Mutating a minibinder against a Nudix hydrolase domain-containing protein

A phenylalanine on a short helix marked the binding site on this Nudix hydrolase domain-containing protein, with a proline one turn away and an acidic loop alongside. Every structure and outcome here came from prediction, and nothing was measured.

Target sequence: MSHEVRVGVAAVILREGRVLLGERIGSHGAHTWATPGGHLEWGESIEECAKRETLEETGLVVSGFEKLSFTNDIFEKENKHYITLFVVASDASGEPQVTEPDKCKQWKWFKLDELPEPLFLPLTNLLSDPVIFGKLA

Starting binder: SDEELVREALRTGEFSEEALRALGGRPNIWEIFIRLAQREDLPPAEKVRLMALFLRRIREYRARAAQ

A model of the two together, with the target as the first chain:
């Protein structure tokens, strides 16, 4: 089987000093906490992908995503390799819903000083950069 | 020194009350923490945990000082 590097987009959604995270199930990084996100599709912008995946996974309509950073994420156990593109927005209103219960157990808002464990590998890699952590805190 | 207190926190994984008293009101302490954390060869998850712990302890200290 050939090895391929995939491109993911992750939506960092901030509200009142908290970030939206969901408990993953059913795929790589199962039982870790992650932002909304998914594969970048042919022809869409990074921000369009973040808006689409957020709507699909949470029911929230969020716009105003801005580019934040990227990570190089190697899931050794699952034999997967992603470049994850992170974008950030702070204009979300309403409450997220679990729209895909086979992929996500729950959505919750967390302060950066009280993050859940464990975090999804790309999110851990993102937040381990003190400059990024400081921007979001 | 401020750097020694931060370096000790990074090494032990704890942020002492002595460090909080000495550093909690300083406007530049976050910049010091960032600089030292960037130099350390720590696993990414440990860096996140320490940054979250530092943020929480500083916020608690400042909230007490504001009462």
């Amino acid at each position: 089987m050939s090895h391929e590097v995939r491109v993911g987009v992750a939506a960092v959604i901030l509200r009142e000093g908290r970030v939206l995270l969901g408990e993953r199930i059913g795929s790589h990084g199962a039982h870790t906490w992650a932002t909304p996100g998914g594969h970048l599709e042919w022809g869409e912008s990074i921000e369009e992908c973040a808006k689409r995946e957020t709507l699909e996974e949470t029911g929230l309509v969020v716009s105003g995503f801005e580019k934040l950073s990227f990570t190089n994420d190697i899931f050794e156990k699952e034999n997967k390799h992603y470049i994850t593109l992170f974008v950030v927005a702070s204009d979300a209103s309403g409450e997220p819903q679990v729209t895909e219960p086979d992929k996500c157990k729950q959505w919750k808002w967390f302060k950066l000083d009280e993050l859940p464990e464990p975090l999804f590998l790309p999110l851990t890699n993102l937040l381990s950069d003190p400059v990024i952590f400081g921007k979001l805190a | 020194s401020d750097e020694e207190l931060v370096r000790e926190a990074l090494r032990t994984g704890e942020f002492s009350e002595e460090a909080l008293r000495a550093l909690g009101g300083r406007p530049n302490i976050w910049e010091i923490f960032i600089r030292l954390a960037q130099r350390e060869d720590l696993p990414p998850a440990e860096k996140v945990r320490l940054m979250a712990l530092f943020l929480r302890r500083i916020r608690e200290y400042r909230a007490r000082a504001a009462q």

The binder had 67 residues, so every residue numbered above 100 belongs to the target. Binder helix 3 lay against Pro130 and Gly134, while helix 4 ran from Thr124 past Phe133 to Asp113 in the loop. Each trial mutated the incumbent, the best design so far, and was compared with it.

Trial 1. A45Y+A52L enlarged two alanines on helix 4: Ala45, which grazed Thr124, and Ala52, which rested on Asp113. The pair was predicted to be strongly deleterious, and no reliable binding mode emerged. Leucine may have crowded the loop, although either mutation could have been responsible.

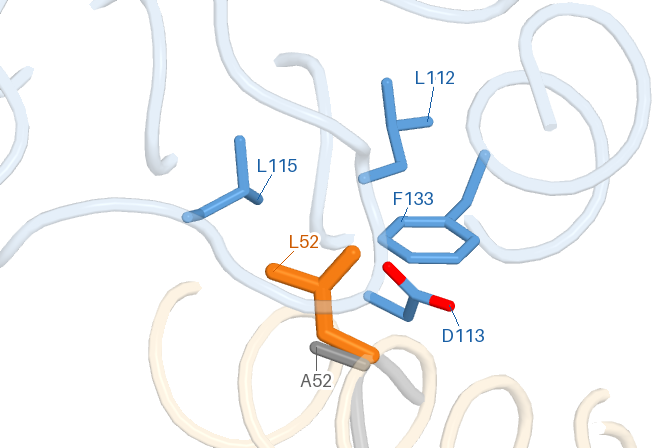
A52L is overlaid on the incumbent's pose near Leu112, Asp113 and Phe133, with the old side chain gray, the new one orange and target residues blue. These views use one predicted model apiece and draw its polar contacts as dashes; only those that persist from model to model count as bonds in the text.

Trial 2. W30L+L55M+R56Y altered Trp30, which met Gly134 from helix 3, and two helix 4 residues: Leu55, against Leu112, Asp113 and Phe133, and Arg56, against Asp113. Affinity was expected to be greatly reduced. The binder could not be placed with confidence, perhaps because it had lost both a broad ring and a charge suited to the acidic loop.

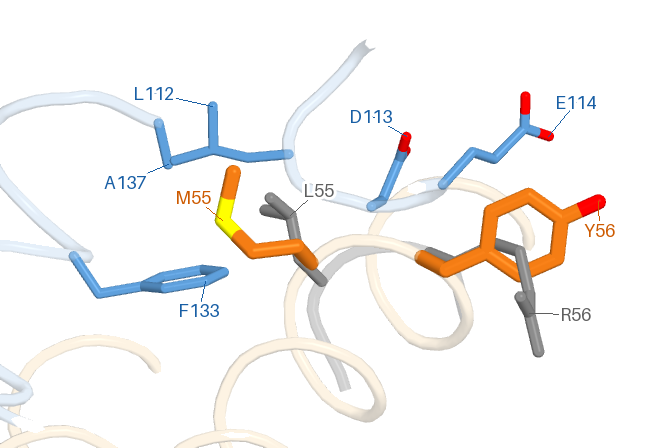
L55M+R56Y is overlaid on the incumbent's pose beside Asp113, Glu114 and Phe133.

Trial 3. L55G+R56H changed the same two loop-facing residues and was computed to be highly unfavorable. His56 touched Asp113 and hydrogen-bonded to Glu114, but Gly55 hardly reached Asp113, and Arg59 came near the like-charged Lys111. Glycine probably cost both nonpolar packing and helix stability.

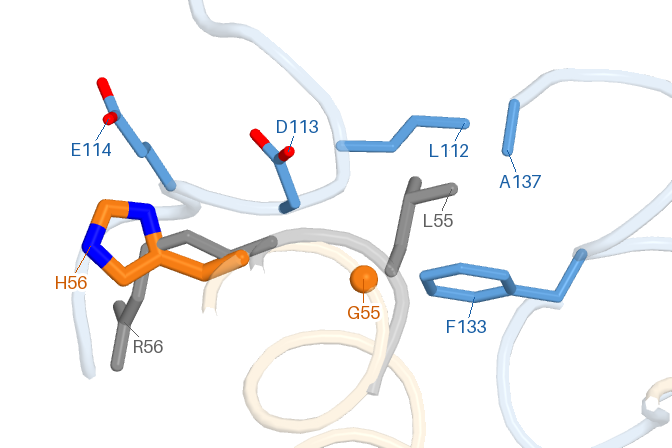
L55G+R56H is shown with Leu112, Asp113, Glu114 and Phe133.

Trial 4. A45R+A52V+R59E replaced the alanines near Thr124 and Asp113, along with helix 4's Arg59, which formed a salt bridge to Asp113. The set was predicted to be severely deleterious and gave no trustworthy complex. Repulsion between Glu59 and Asp113 was a plausible cause, though not an isolated one.

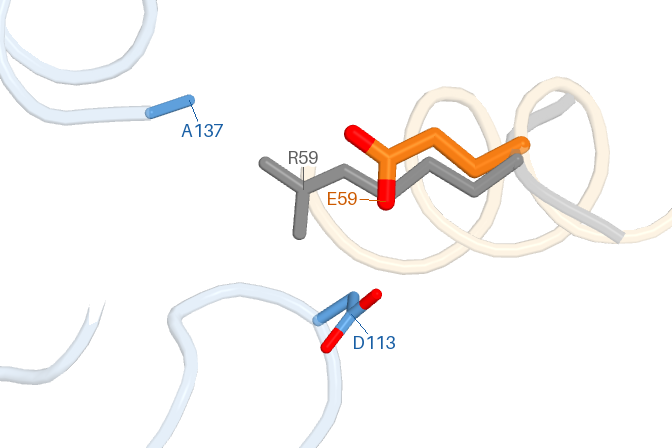
R59E is overlaid on the incumbent's pose near Asp113 and Ala137.

Trial 5. A45Y+R49A changed two helix 4 residues that only brushed the target, at Thr124 and Glu117 respectively. It was expected to reduce affinity sharply, and the binder's placement became uncertain. Such faint original contacts did not explain so large an effect.

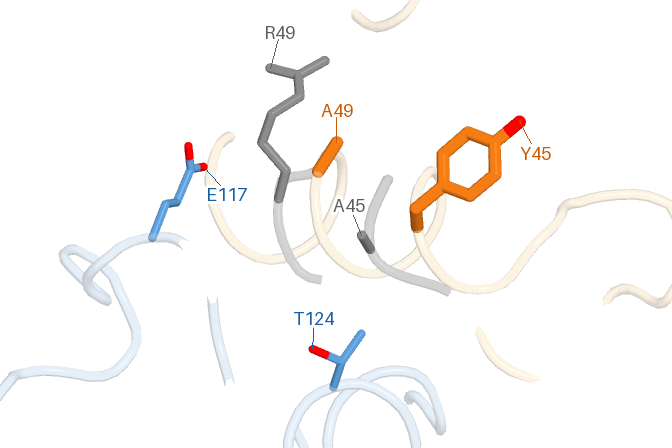
A45Y+R49A is overlaid on the incumbent's pose with Glu117 and Thr124.

Trial 6. I34V+R56Y shortened helix 3's Ile34, in slight contact with Pro130, and replaced the arginine against Asp113. The result was computed to be very unfavorable, with no dependable pose. Removing a positive charge beside the acidic loop may have contributed.

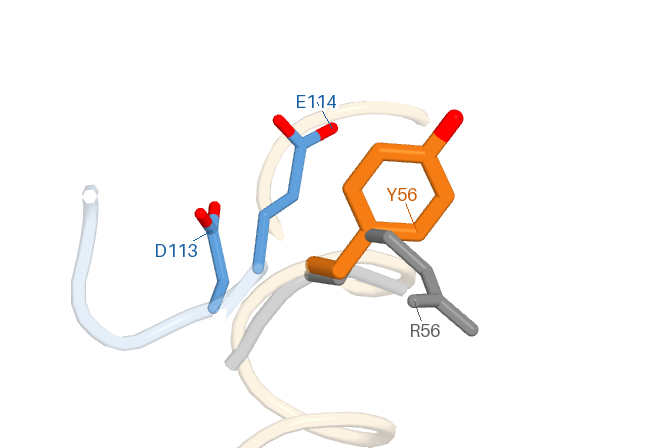
R56Y is overlaid on the incumbent's pose beside Asp113 and Glu114.

Trial 7. I29Y+Q38Y+A52S changed two helix 3 residues without lasting target contacts and added a hydroxyl to the alanine on Asp113. The combination was predicted to be beneficial and became the incumbent. Tyr38 leaned on Pro130 and Ser52 hydrogen-bonded to the Leu112 backbone, while Tyr29 found no steady partner. Aromatic rings pack well against proline, and serine can satisfy a backbone group with little bulk, so either contact may have helped.

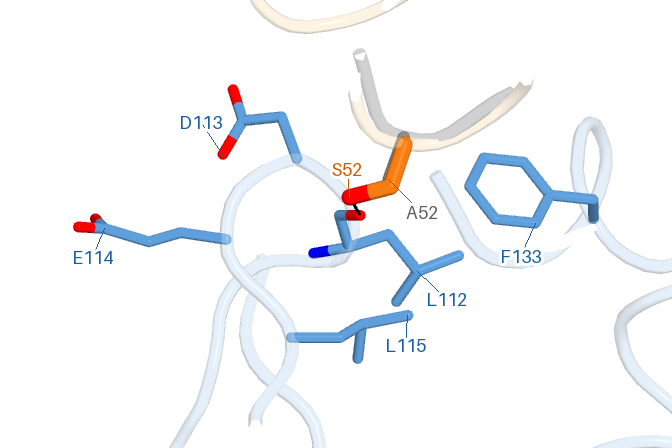
A52S is shown with Leu112, Asp113, Leu115 and Phe133.

Trial 8. I34A+M51A trimmed Ile34, by now resting on Pro130, and helix 4's Met51, which spanned Ser128, Pro130 and Phe133. The pair was expected to enhance affinity and was carried forward. Ala34 still met Pro130, Ala51 kept only Phe133, and Ser52 gained contact with that ring. Smaller side chains probably let the helices settle closer to the target.

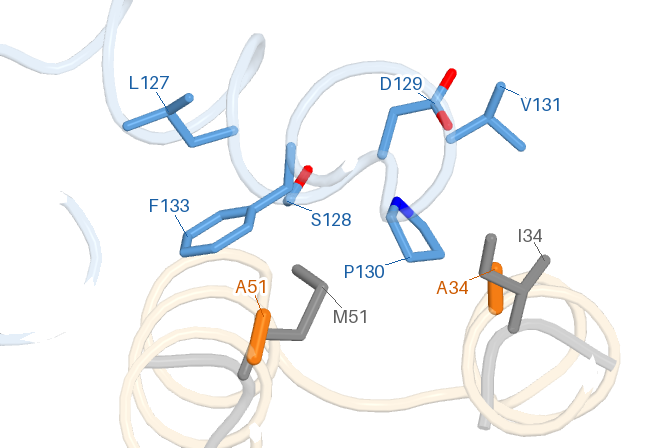
I34A+M51A is shown with Ser128, Pro130 and Phe133.

Trial 9. K47N+L55E replaced helix 4's Lys47, on Ser128, and Leu55, on Leu112 and Asp113. This was computed to be strongly unfavorable, leaving no credible docked arrangement. Glutamate likely brought negative charge too near Asp113, though losing the lysine may also have mattered.

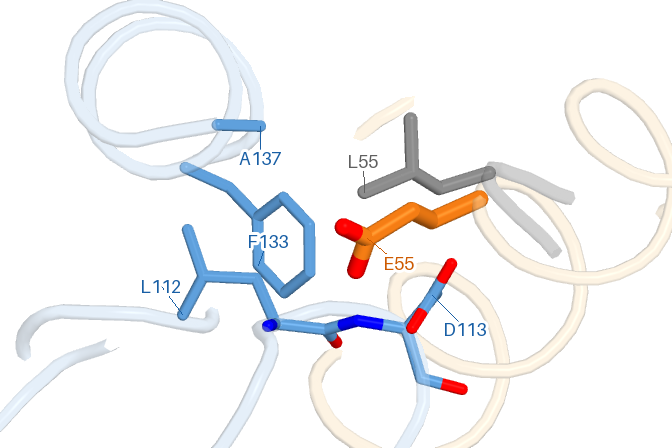
L55E is overlaid on the incumbent's pose near Leu112, Asp113 and Phe133.

Trial 10. L5F+A34V enlarged Leu5 on helix 1, which had no stable target contact, and Ala34 on Pro130. The pair was predicted to be deleterious. Phe5 stayed off the target, Val34 kept Pro130 and Leu55 gained Phe133, but Ala37 lost its contact with Pro130. The branched valine may have propped helix 3 away from the proline.

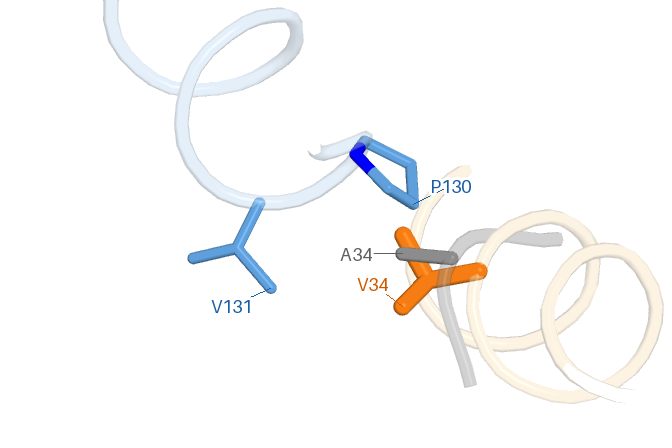
A34V is shown beside Pro130 and Val131.

Trial 11. A34D+A51E put acids in place of the alanines on Pro130 and Phe133. A large reduction in affinity was expected, and the complex could not be modelled reliably. Burying carboxylates against nonpolar rings probably cost them their water without offering a polar partner.

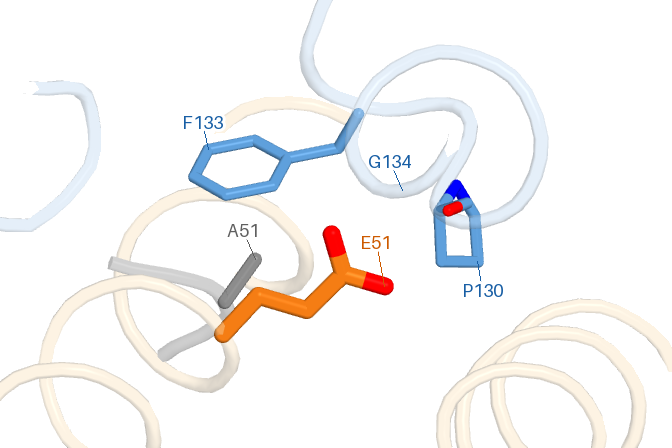
A51E is overlaid on the incumbent's pose with Pro130, Phe133 and Gly134.

Trial 12. V48S+S52Q+R59Y altered three helix 4 contacts: Val48 against Thr124, Leu127 and Ser128, Ser52 against Leu112 and Phe133, and the Arg59 salt bridge to Asp113. It was predicted to be highly deleterious, with no well-defined binding mode. Nonpolar packing, a hydrogen bond and a charge pair may all have been lost together.

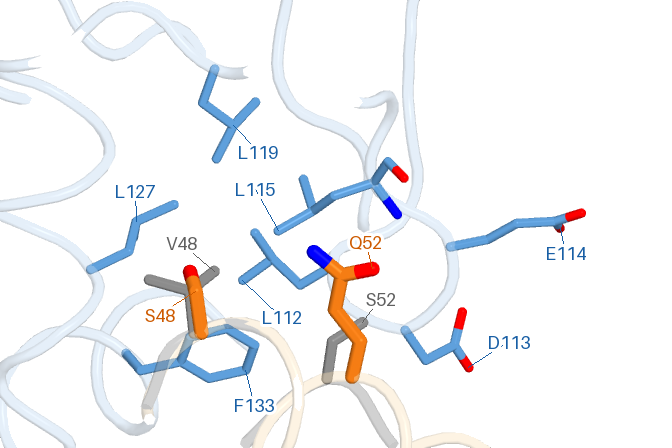
V48S+S52Q is overlaid on the incumbent's pose near Leu112, Leu127 and Phe133.

Trial 13. A9F+G24A changed residues on helices 1 and 2, neither in steady contact with the target. The pair was computed to be favorable and joined the incumbent. Both new residues stayed off the interface, and Arg56 lost a hydrogen bond to the Asp113 backbone, so the contacts did not explain the gain. A firmer binder fold was one possibility.

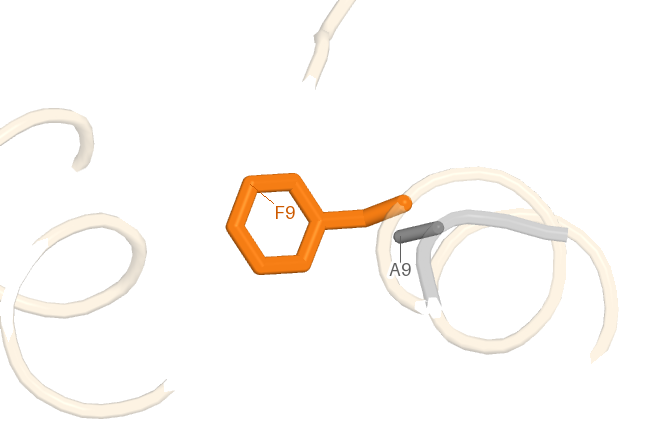
A9F is shown with no target residue close enough to draw.

Trial 14. W30F+A45F replaced Trp30, which lay on Phe133 and Gly134 and hydrogen-bonded to the Pro130 backbone, and Ala45, at the edge of Thr124. It was expected to reduce affinity greatly. Phe30 kept the packing but not the hydrogen bond, Phe45 only skimmed Thr124, and Ser52 lost Phe133. Arg59 gained a bridge to Glu114 but approached Lys111. Tryptophan's ring NH, which phenylalanine lacks, may have been important.

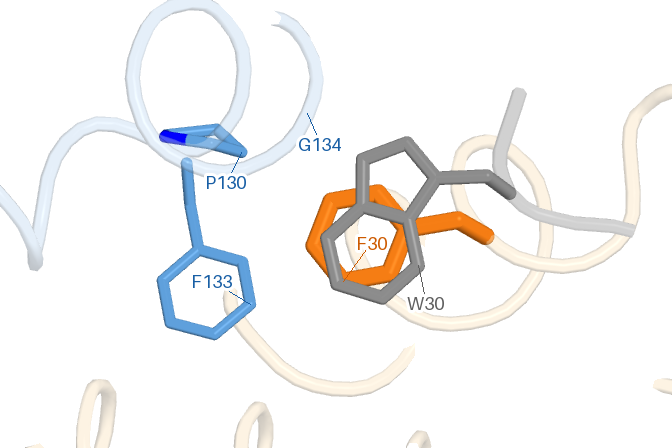
W30F is shown with Pro130, Phe133 and Gly134.

Trial 15. A45L+R56Y changed the alanine near Thr124 and Arg56, which touched Asp113 and formed a salt bridge with Glu114. The effect was predicted to be strongly deleterious. Leu45 still only grazed Thr124, and Tyr56 kept Asp113 without the bridge. Ser52 lost Phe133 while bonding to the Asp113 backbone, and Arg49 paired with Glu117. These new contacts apparently could not replace those lost.

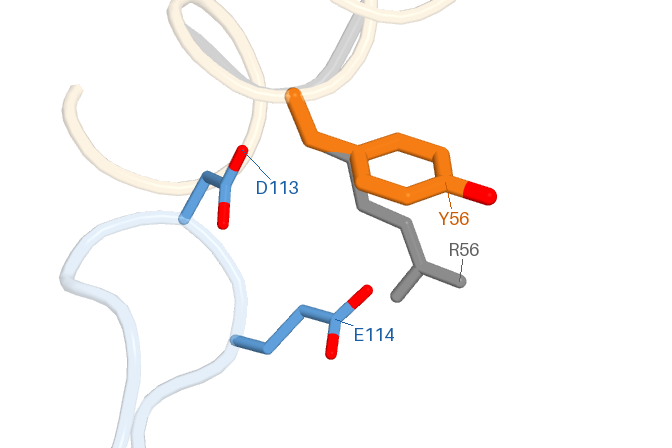
R56Y is shown beside Asp113 and Glu114.

Trial 16. A34G+L55H+R59H replaced Ala34 on Pro130 and two partners of Asp113, Leu55 and Arg59. The set was computed to be very unfavorable. His55 reached Leu112, Asp113, Phe133 and Ala137, but Gly34 scarcely met Pro130, His59 held no steady contact, and Ser52 left Phe133. Wider contact at position 55 seemingly did not offset the missing salt bridge and methyl group.

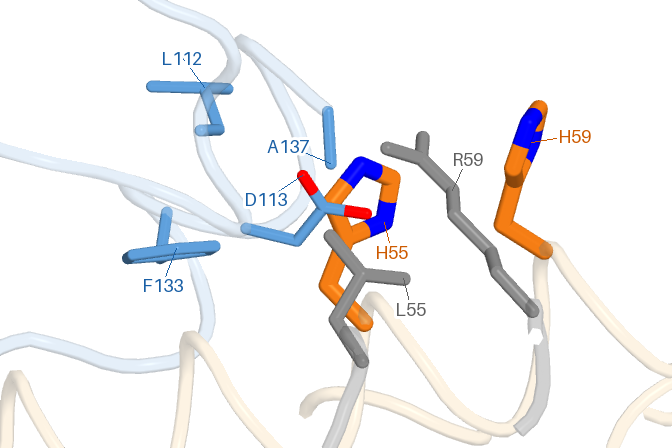
L55H+R59H is shown with Leu112, Asp113, Phe133 and Ala137.

Trial 17. V48I+L55K enlarged the valine on Thr124, Leu127 and Ser128 and put a charge in place of the leucine on Asp113. Affinity was expected to fall steeply. Ile48 kept the same partners, Lys55 met Ala137 instead of Asp113, and Ser52 traded Phe133 for Asp113. Either mutation may have nudged helix 4 out of its close fit.

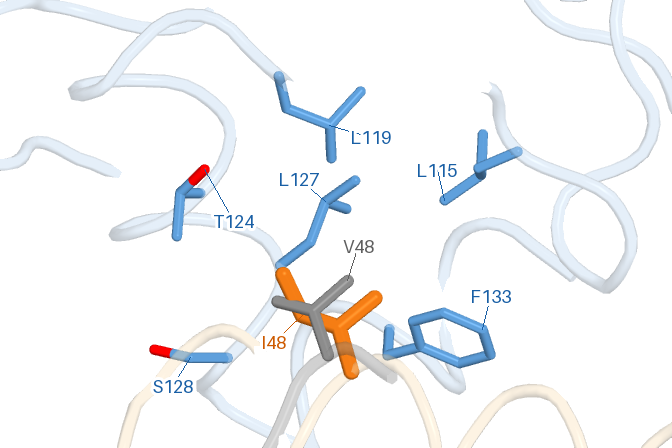
V48I is shown with Thr124, Leu127, Ser128 and Phe133.

The best design was the incumbent from trial 13, carrying A9F+G24A+I29Y+I34A+Q38Y+M51A+A52S. It was computed to be far more favorable than the start, with a confidently predicted interface.

Final binder: SDEELVREFLRTGEFSEEALRALAGRPNYWEIFARLAYREDLPPAEKVRLASLFLRRIREYRARAAQ

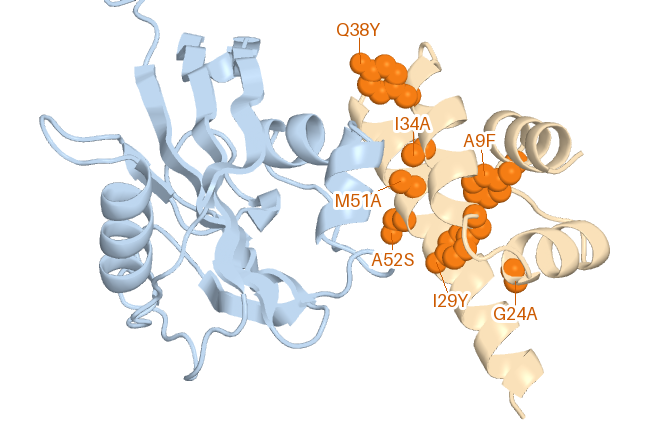
The final complex is shown with the target pale blue, the binder pale orange and the side chains that differ from the start as orange spheres.

The predictions favored a close, largely nonpolar fit around the target's Pro130 and Phe133. On the binder, that meant alanines at 34, 37 and 51, flanked by Tyr38 on the proline and by Trp30, which offered both a broad ring and a hydrogen bond. Along helix 4, they favored Lys47 and Val48 against the target helix, a small hydrogen-bonding serine at 52, leucine at 55, and arginines at 56 and 59 facing Glu114 and Asp113.

They disfavored acids at 34, 51, 55 or 59, glycine in the contact helices, bulky residues at 45 or 52, and loss of the tryptophan or either loop-facing arginine. Because every trial combined mutations, these preferences remained inferences, but together they pointed to small side chains at the center, aromatic rings at the rim and positive charge toward the acidic loop.